The starting design was a 94-residue helical minibinder that lay with its first two helices against thioredoxin, covering a patch of loops and short stretches of helix.

The target sequence: MSEPQIIRCPSCGATNRISEAAREKILGGLAPVCGRCKTPLAADPGPLTVTDATFSAEVERSPLPVLVDMWAPWCGPCRMIAPSLDELATEMAGRVRFAKLNVDENPATASRFNVRSIPALLVFAGGREVDRIVGVQPKSEIAKRLRRFAS

The starting binder: NKKEEINKKFMELNQKDQDKFAEKMRKFMEKLRKEGKGVSKEQKELQKKHAEEVLKMEKKALKEAETEEDFQKALKKIRKKMEKFPKEFEKLMQ

This is the structural model for those sequences.
Amino acid sequence: MSEPQIIRCPSCGATNRISEAAREKILGGLAPVCGRCKTPLAADPGPLTVTDATFSAEVERSPLPVLVDMWAPWCGPCRMIAPSLDELATEMAGRVRFAKLNVDENPATASRFNVRSIPALLVFAGGREVDRIVGVQPKSEIAKRLRRFAS
Amino acid sequence: NKKEEINKKFMELNQKDQDKFAEKMRKFMEKLRKEGKGVSKEQKELQKKHAEEVLKMEKKALKEAETEEDFQKALKKIRKKMEKFPKEFEKLMQ
């Protein structure tokens, strides 16, 4: 007998139980939603694209800590860390939310947080920047920094 | 570990070069935005190609450089690539 599958919502961190009946709906192409916030539970946990318009809602009002990848399309070193962030987003789904912001397209937010060097990984908790990692760092160092803020 | 120290210094100096380039690009993108122009499909492809080429050069240096002379040569090559990019990007604004 299979037990109910447990999934933490990537948006709010709430624990959701996926029954065997709900699992059949998922296999049939129907995605269950989080009971608390209604986010699709089959959603890709990878970094959410945020903009000047969405930053407050998605980052500052997030119930989870958020790592924000400040990047630009021409930035080689930004591409170096992207795979690590994709992996961590999966590994830490439901505990840390991952976002990315294109600083060329979103100058207001980049200016507000005085982002002058990229890549820059800004860590938000409780609506405030609590840590900042500038430059290329190994996945393990990024994970180590995030564990202090993840439950 | 001597290789880890060399790689750390390479990335530190490369970051300083990237910071200078980022400031140039920030001003350039601000100008584009004030003119009401978006980034064209061709310019997006150039950005992607440039970033991929720089990444390859950085990965090669991190893998192969064993002396300070090795990483200084790598930095020079990367710097030259970055110096060419703004003119190539501007050429596509037309």

All structures here were computed, and every effect on binding was a model's judgment of the interface, with nothing measured.

The target's W74 sat among binder residues F21, A22, M25, H50, A51 and F85. On one side, the binder's first helix hydrogen-bonded to the target loop carrying S117 and I118. On the other, its second helix ran along the target's G76, P77, R79 and M80. Each candidate was made from the best design so far, which I'll call the reference, and compared with it.

The first candidate combined A22S in helix 1 with K48E in helix 2, and was predicted to improve binding. Alanine had rested against the target's W74, whereas serine only grazed W74, R116 and I118. Position 48 stayed at the fringe of the target's P73 and R79. Replacing a positive charge with a negative one near that arginine may have helped, but the contacts offered no clear explanation. Both edits were carried forward.

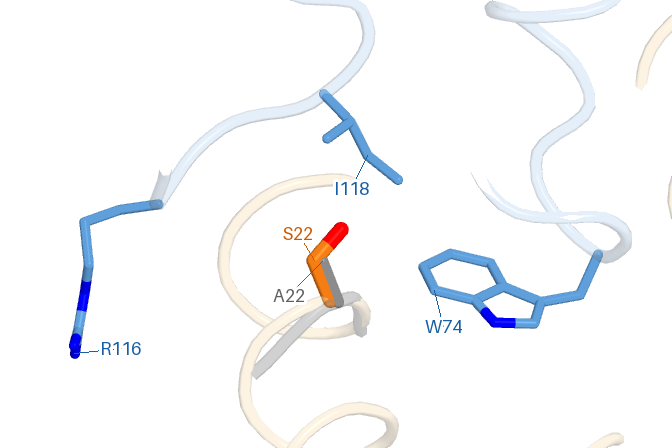
A22S is shown near target W74, R116 and I118, with the old side chain gray, the new one orange and target residues blue. Dashes in these pictures mark polar contacts in a single prediction; the discussion ignores those that don't recur across predictions.

L55R, in helix 2, was expected to give a weaker binder. Like leucine, arginine lay against the target's R79 and M80, but the binder's L62 lost its contact with M80. A positive charge probably suited neither the neighboring arginine nor the greasy methionine, and the reference kept its leucine.

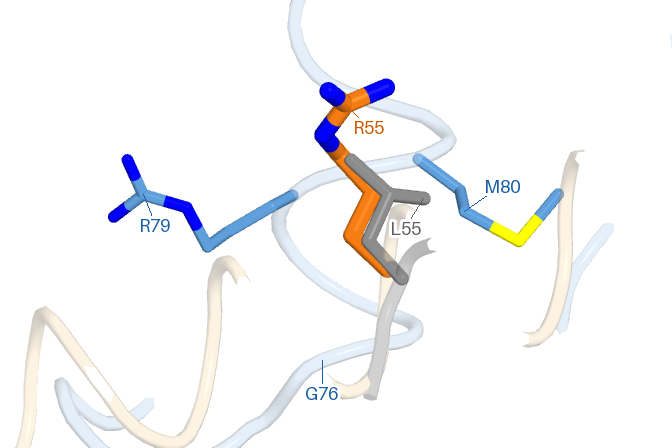
L55R is shown beside target G76, R79 and M80.

Next came R33G, L55Y and E58Y, together predicted to impair binding severely. R33, in helix 1, had hydrogen-bonded to the backbone of the target's D104 and touched P107, while L55 and E58 had covered the target's P77, R79 and M80. The model could not place this candidate reliably, so its contacts were unknown. Removing an anchor and adding bulky rings were both plausible causes.

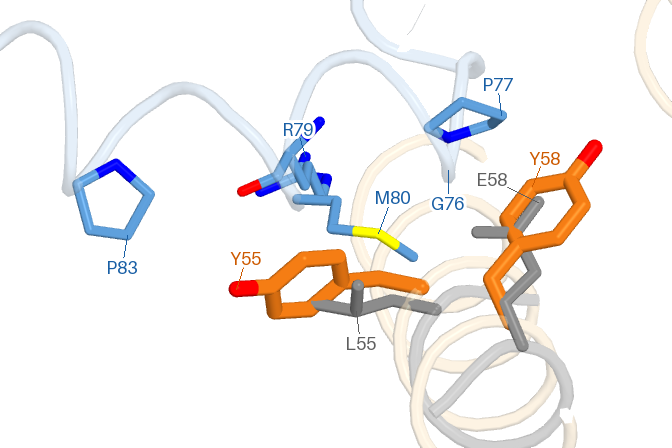
L55Y and E58Y are overlaid on the reference pose, with target G76, P77, R79, M80 and P83.

A candidate with Q18I, D19H and V54L was far less likely to bind, by the model. In helix 1, isoleucine still met the target's P77, but histidine touched S117 without aspartate's hydrogen bond. In helix 2, leucine only brushed the target's G76, where valine had sat snugly. The binder's Q15 also lost its bonds to S117 and I118, and R33 its bond to D104, although R26 gained one to the target's V115 backbone. The disrupted polar network was a likely cause, with no single edit to blame.

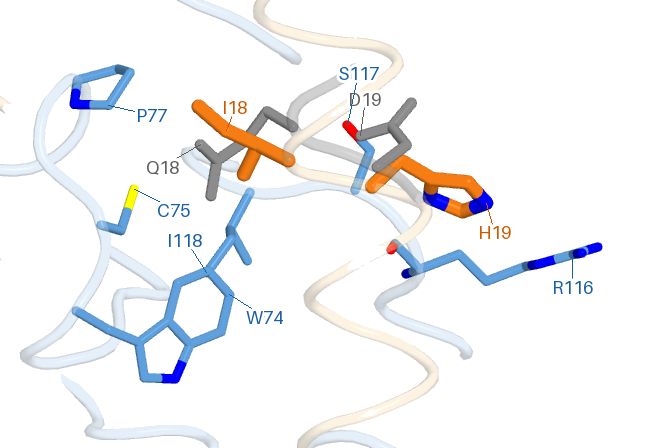
Q18I and D19H appear with target W74, C75, P77, R116, S117 and I118.

Pairing M25L with L55V was predicted to weaken binding greatly. Position 25 still touched the target's W74, and valine kept R79 and M80 while adding G76. Around the tryptophan, however, the binder's F21 lost contact as Q18 and S22 gained it, and Q18 bonded to the target's I118 backbone. Branched leucine may have fitted this pocket less well than flexible methionine, though the shorter side chain at 55 could also have mattered.

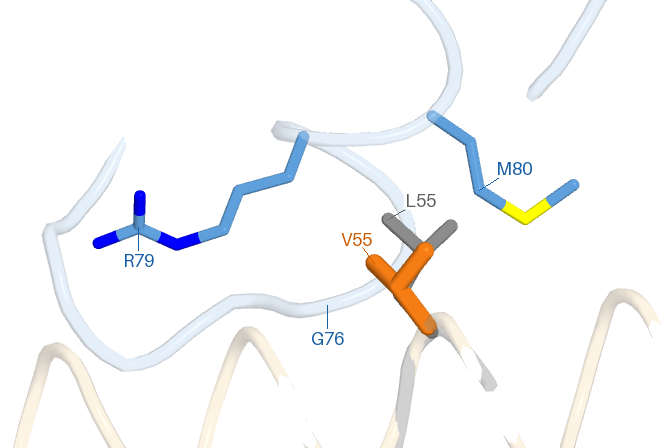
L55V is drawn against target G76, R79 and M80.

E58M, alone in helix 2, outperformed the reference in silico. Both side chains lay on the target's P77 and M80, and the binder's S22 now settled against W74. Proline and methionine present a nonpolar surface, so the new residue presumably covered it without the cost of pulling a charge out of water. This candidate became the reference.

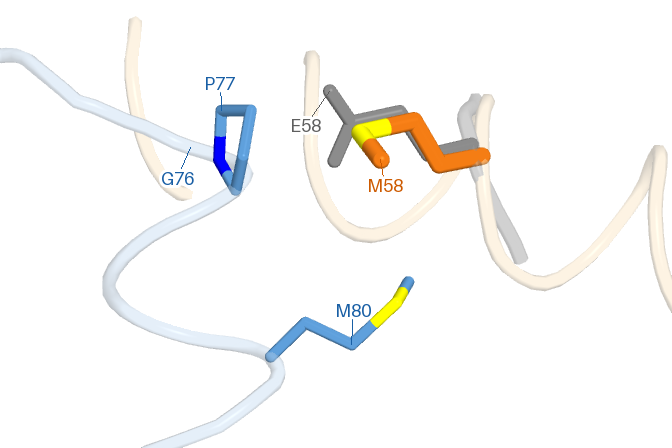
E58M is shown facing target G76, P77 and M80.

With E52Y, also in helix 2, predicted binding was essentially unchanged. Glutamate had formed a salt bridge with the target's R79, which tyrosine hardly reached. The bridge apparently contributed little, as is common where water competes for charged groups. The edit was not kept.

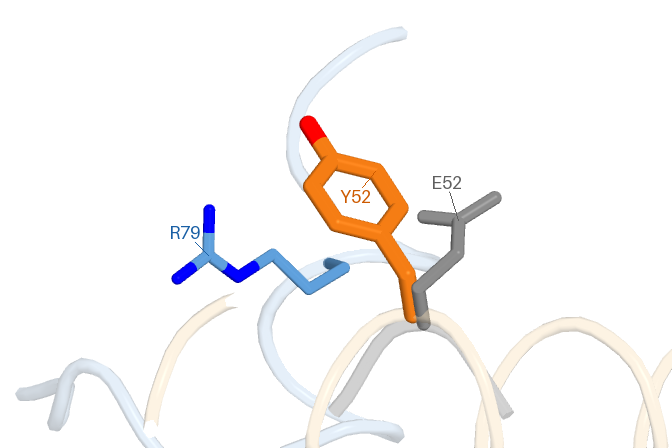
E52Y appears next to target R79.

One position earlier, A51Y was expected to make a much weaker binder. Alanine had been tucked against the target's W74 and R79, and with tyrosine the model found no dependable arrangement of the complex. Most likely a space that accommodated a methyl group had no room for an aromatic ring.

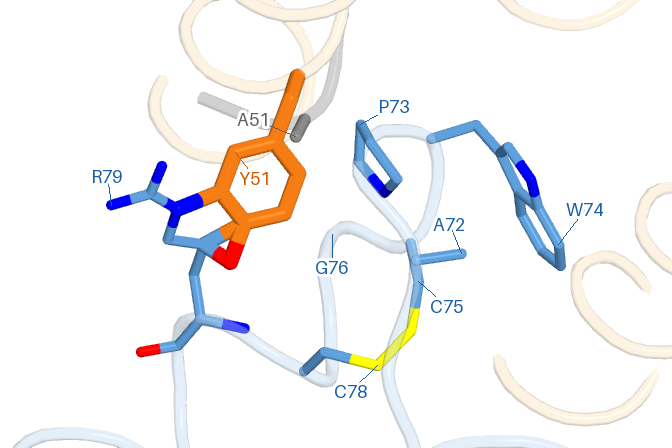
A51Y is shown among target A72, P73, W74, C75, G76, C78 and R79.

The candidate carrying S22M and L55Q came out about level with the reference in silico. Methionine reached beyond the target's W74 to the stretch from V115 to I118. Glutamine kept leucine's partners, added G76 and hydrogen-bonded to R79. Elsewhere, the binder's Q18 and A51 gained contacts and its R26 no longer sat near the like-charged target R116, but L62 came off M80. The broader contact brought no net predicted gain, and neither edit was retained.

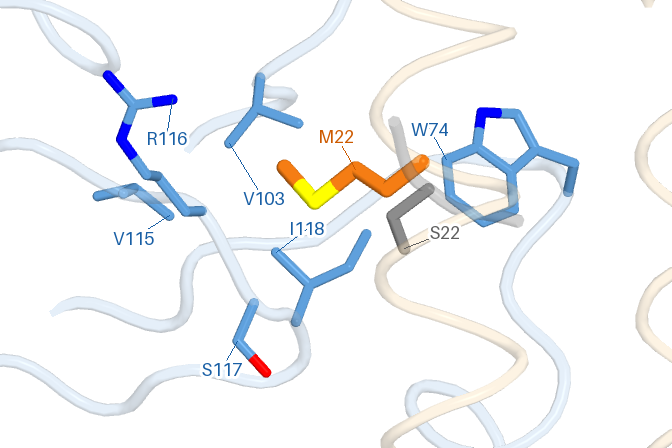
S22M is drawn with target W74, V103, V115, R116, S117 and I118.

E52Q made no appreciable difference to predicted binding. Glutamine, similar in shape to glutamate but neutral, gave up the salt bridge and only skimmed the target's R79. Taken with the tyrosine result, this suggested that the charge at 52 was dispensable. The reference stood.

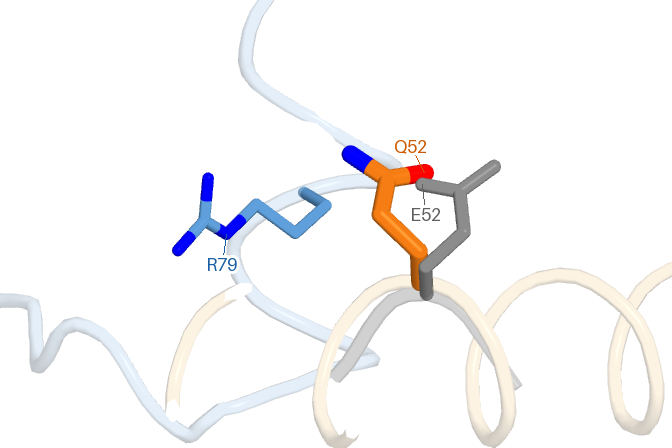
E52Q is shown alongside target R79.

F21Y with K59V left the design about as likely to bind, by the model. Phenylalanine in helix 1 had leaned on the target's W74, while tyrosine made no consistent target contact. Position 59 in helix 2 remained at the very edge of M80. The binder's Q18 picked up W74 and a bond to the I118 backbone, which may have compensated. These edits were set aside.

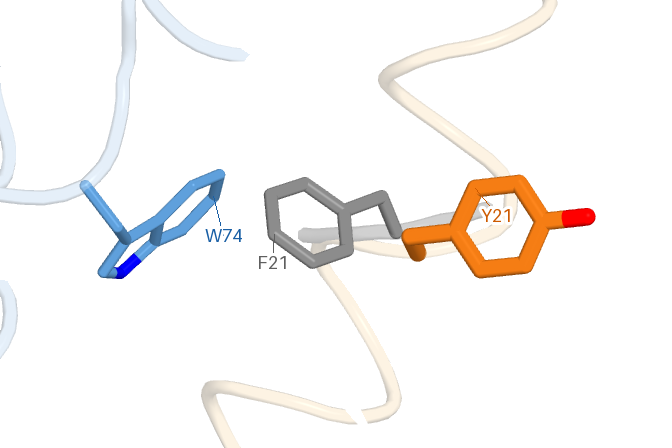
F21Y appears with target W74.

M58I was predicted neither to strengthen nor to weaken binding. Isoleucine covered the target's P77 and M80 as methionine had, although the binder's L62 slipped off M80. That fitted a preference for nonpolar character at 58 more than for one exact shape. Methionine stayed.

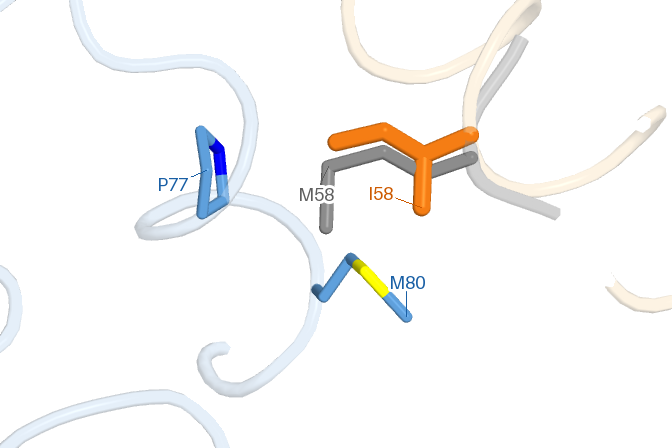
M58I is drawn beside target P77 and M80.

A turn further along helix 2, L62Y performed much like the reference in silico. Tyrosine took over leucine's contact with the target's M80, and the binder's M11 also met that methionine. This end of the interface seemed to have room for a ring without rewarding it, and the edit was dropped.

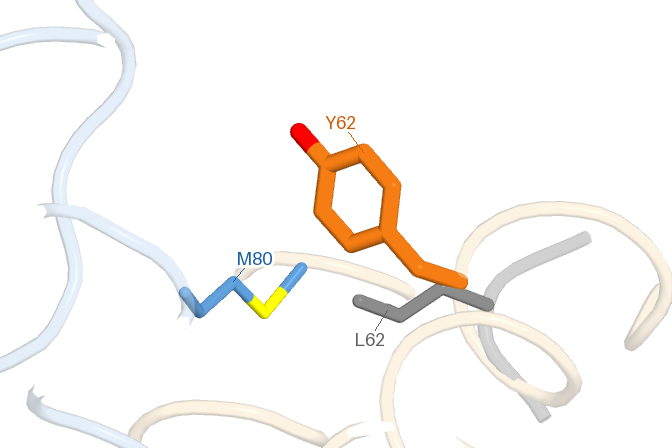
L62Y is shown against target M80.

Combining Q18N and Q47F gave a candidate expected to bind about equally well. In helix 1, asparagine held on to the target's P77 and added a hydrogen bond to the I118 backbone. In helix 2, phenylalanine lay on P73 and W74 just as glutamine had, while the binder's F85 lost touch with W74. Gains and losses may have canceled, and the reference was unchanged.

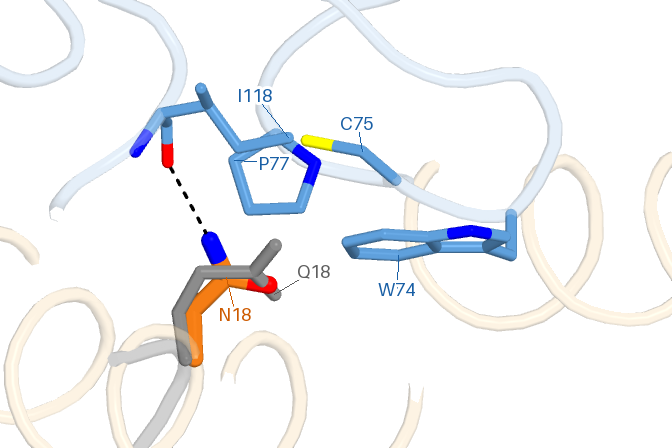
Q18N appears among target W74, C75, P77 and I118.

M29I together with Q47H underperformed by a wide margin in silico. M29 in helix 1 had rested on the target's D104, and Q47 on P73 and W74. No trustworthy placement emerged for the edited binder, so contacts could not explain the drop. Since position 47 had accepted a ring in the previous candidate, suspicion leaned toward isoleucine, which branches close to the backbone and has less reach than methionine, but neither edit was tested alone.

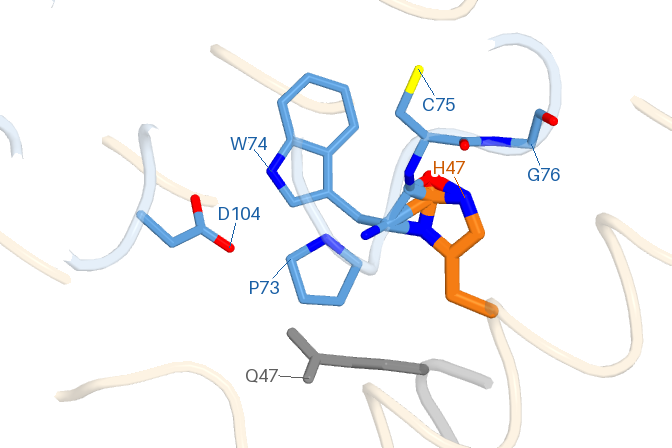
Q47H is shown with target P73, W74, C75, G76 and D104.

S22A, F71I and P86L were together predicted to strengthen binding. The restored alanine lay against the target's W74, as serine had. Positions 71 and 86, in helix 3, had no lasting contact with the target before or after. The binder's R26 was no longer close to the target's R116, and F85 left W74. Proline disrupts helices, whereas leucine and alanine favor them, so a better-formed scaffold was a reasonable explanation, perhaps helped by reduced charge repulsion. The three effects could not be separated, and all three edits were kept.

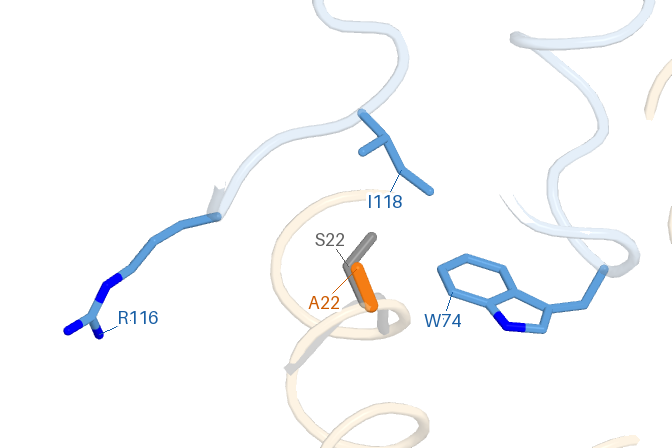
S22A is drawn near target W74, R116 and I118.

That candidate was the best overall. It differed from the start by K48E, E58M, F71I and P86L, had a confidently modelled interface, and was expected to be a far stronger binder.

Its sequence: NKKEEINKKFMELNQKDQDKFAEKMRKFMEKLRKEGKGVSKEQKELQEKHAEEVLKMMKKALKEAETEEDIQKALKKIRKKMEKFLKEFEKLMQ

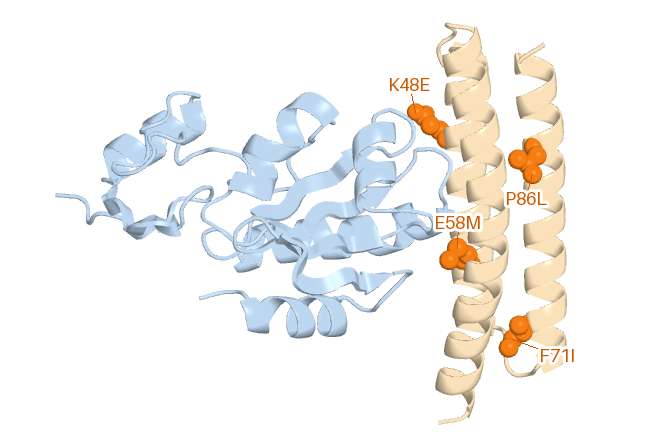
The whole final complex is shown with the target pale blue, the binder pale orange and side chains that differ from the start as orange spheres.

So what did this target want from a binder? The predictions favored a close-fitting pocket for its W74, built from binder F21, A22, M25, Q47, H50 and a small residue at 51. They favored nonpolar cover for its P77 and M80, with methionine or isoleucine at binder position 58, supported by leucines at 55 and 62. The best design also kept polar Q15 and D19 bonded to the target's S117 and I118 loop, M29 and R33 against its D104, and no proline at binder position 86.

Binder positions 22, 52 and 62 appeared tolerant of change. The clearest things to avoid were a bulky ring at 51, arginine at 55 and glutamate at 58. With less certainty, because those edits came in groups, the predictions also argued against trading the methionines at 25 and 29 for branched side chains, or giving up the hydrogen bonds along helix 1.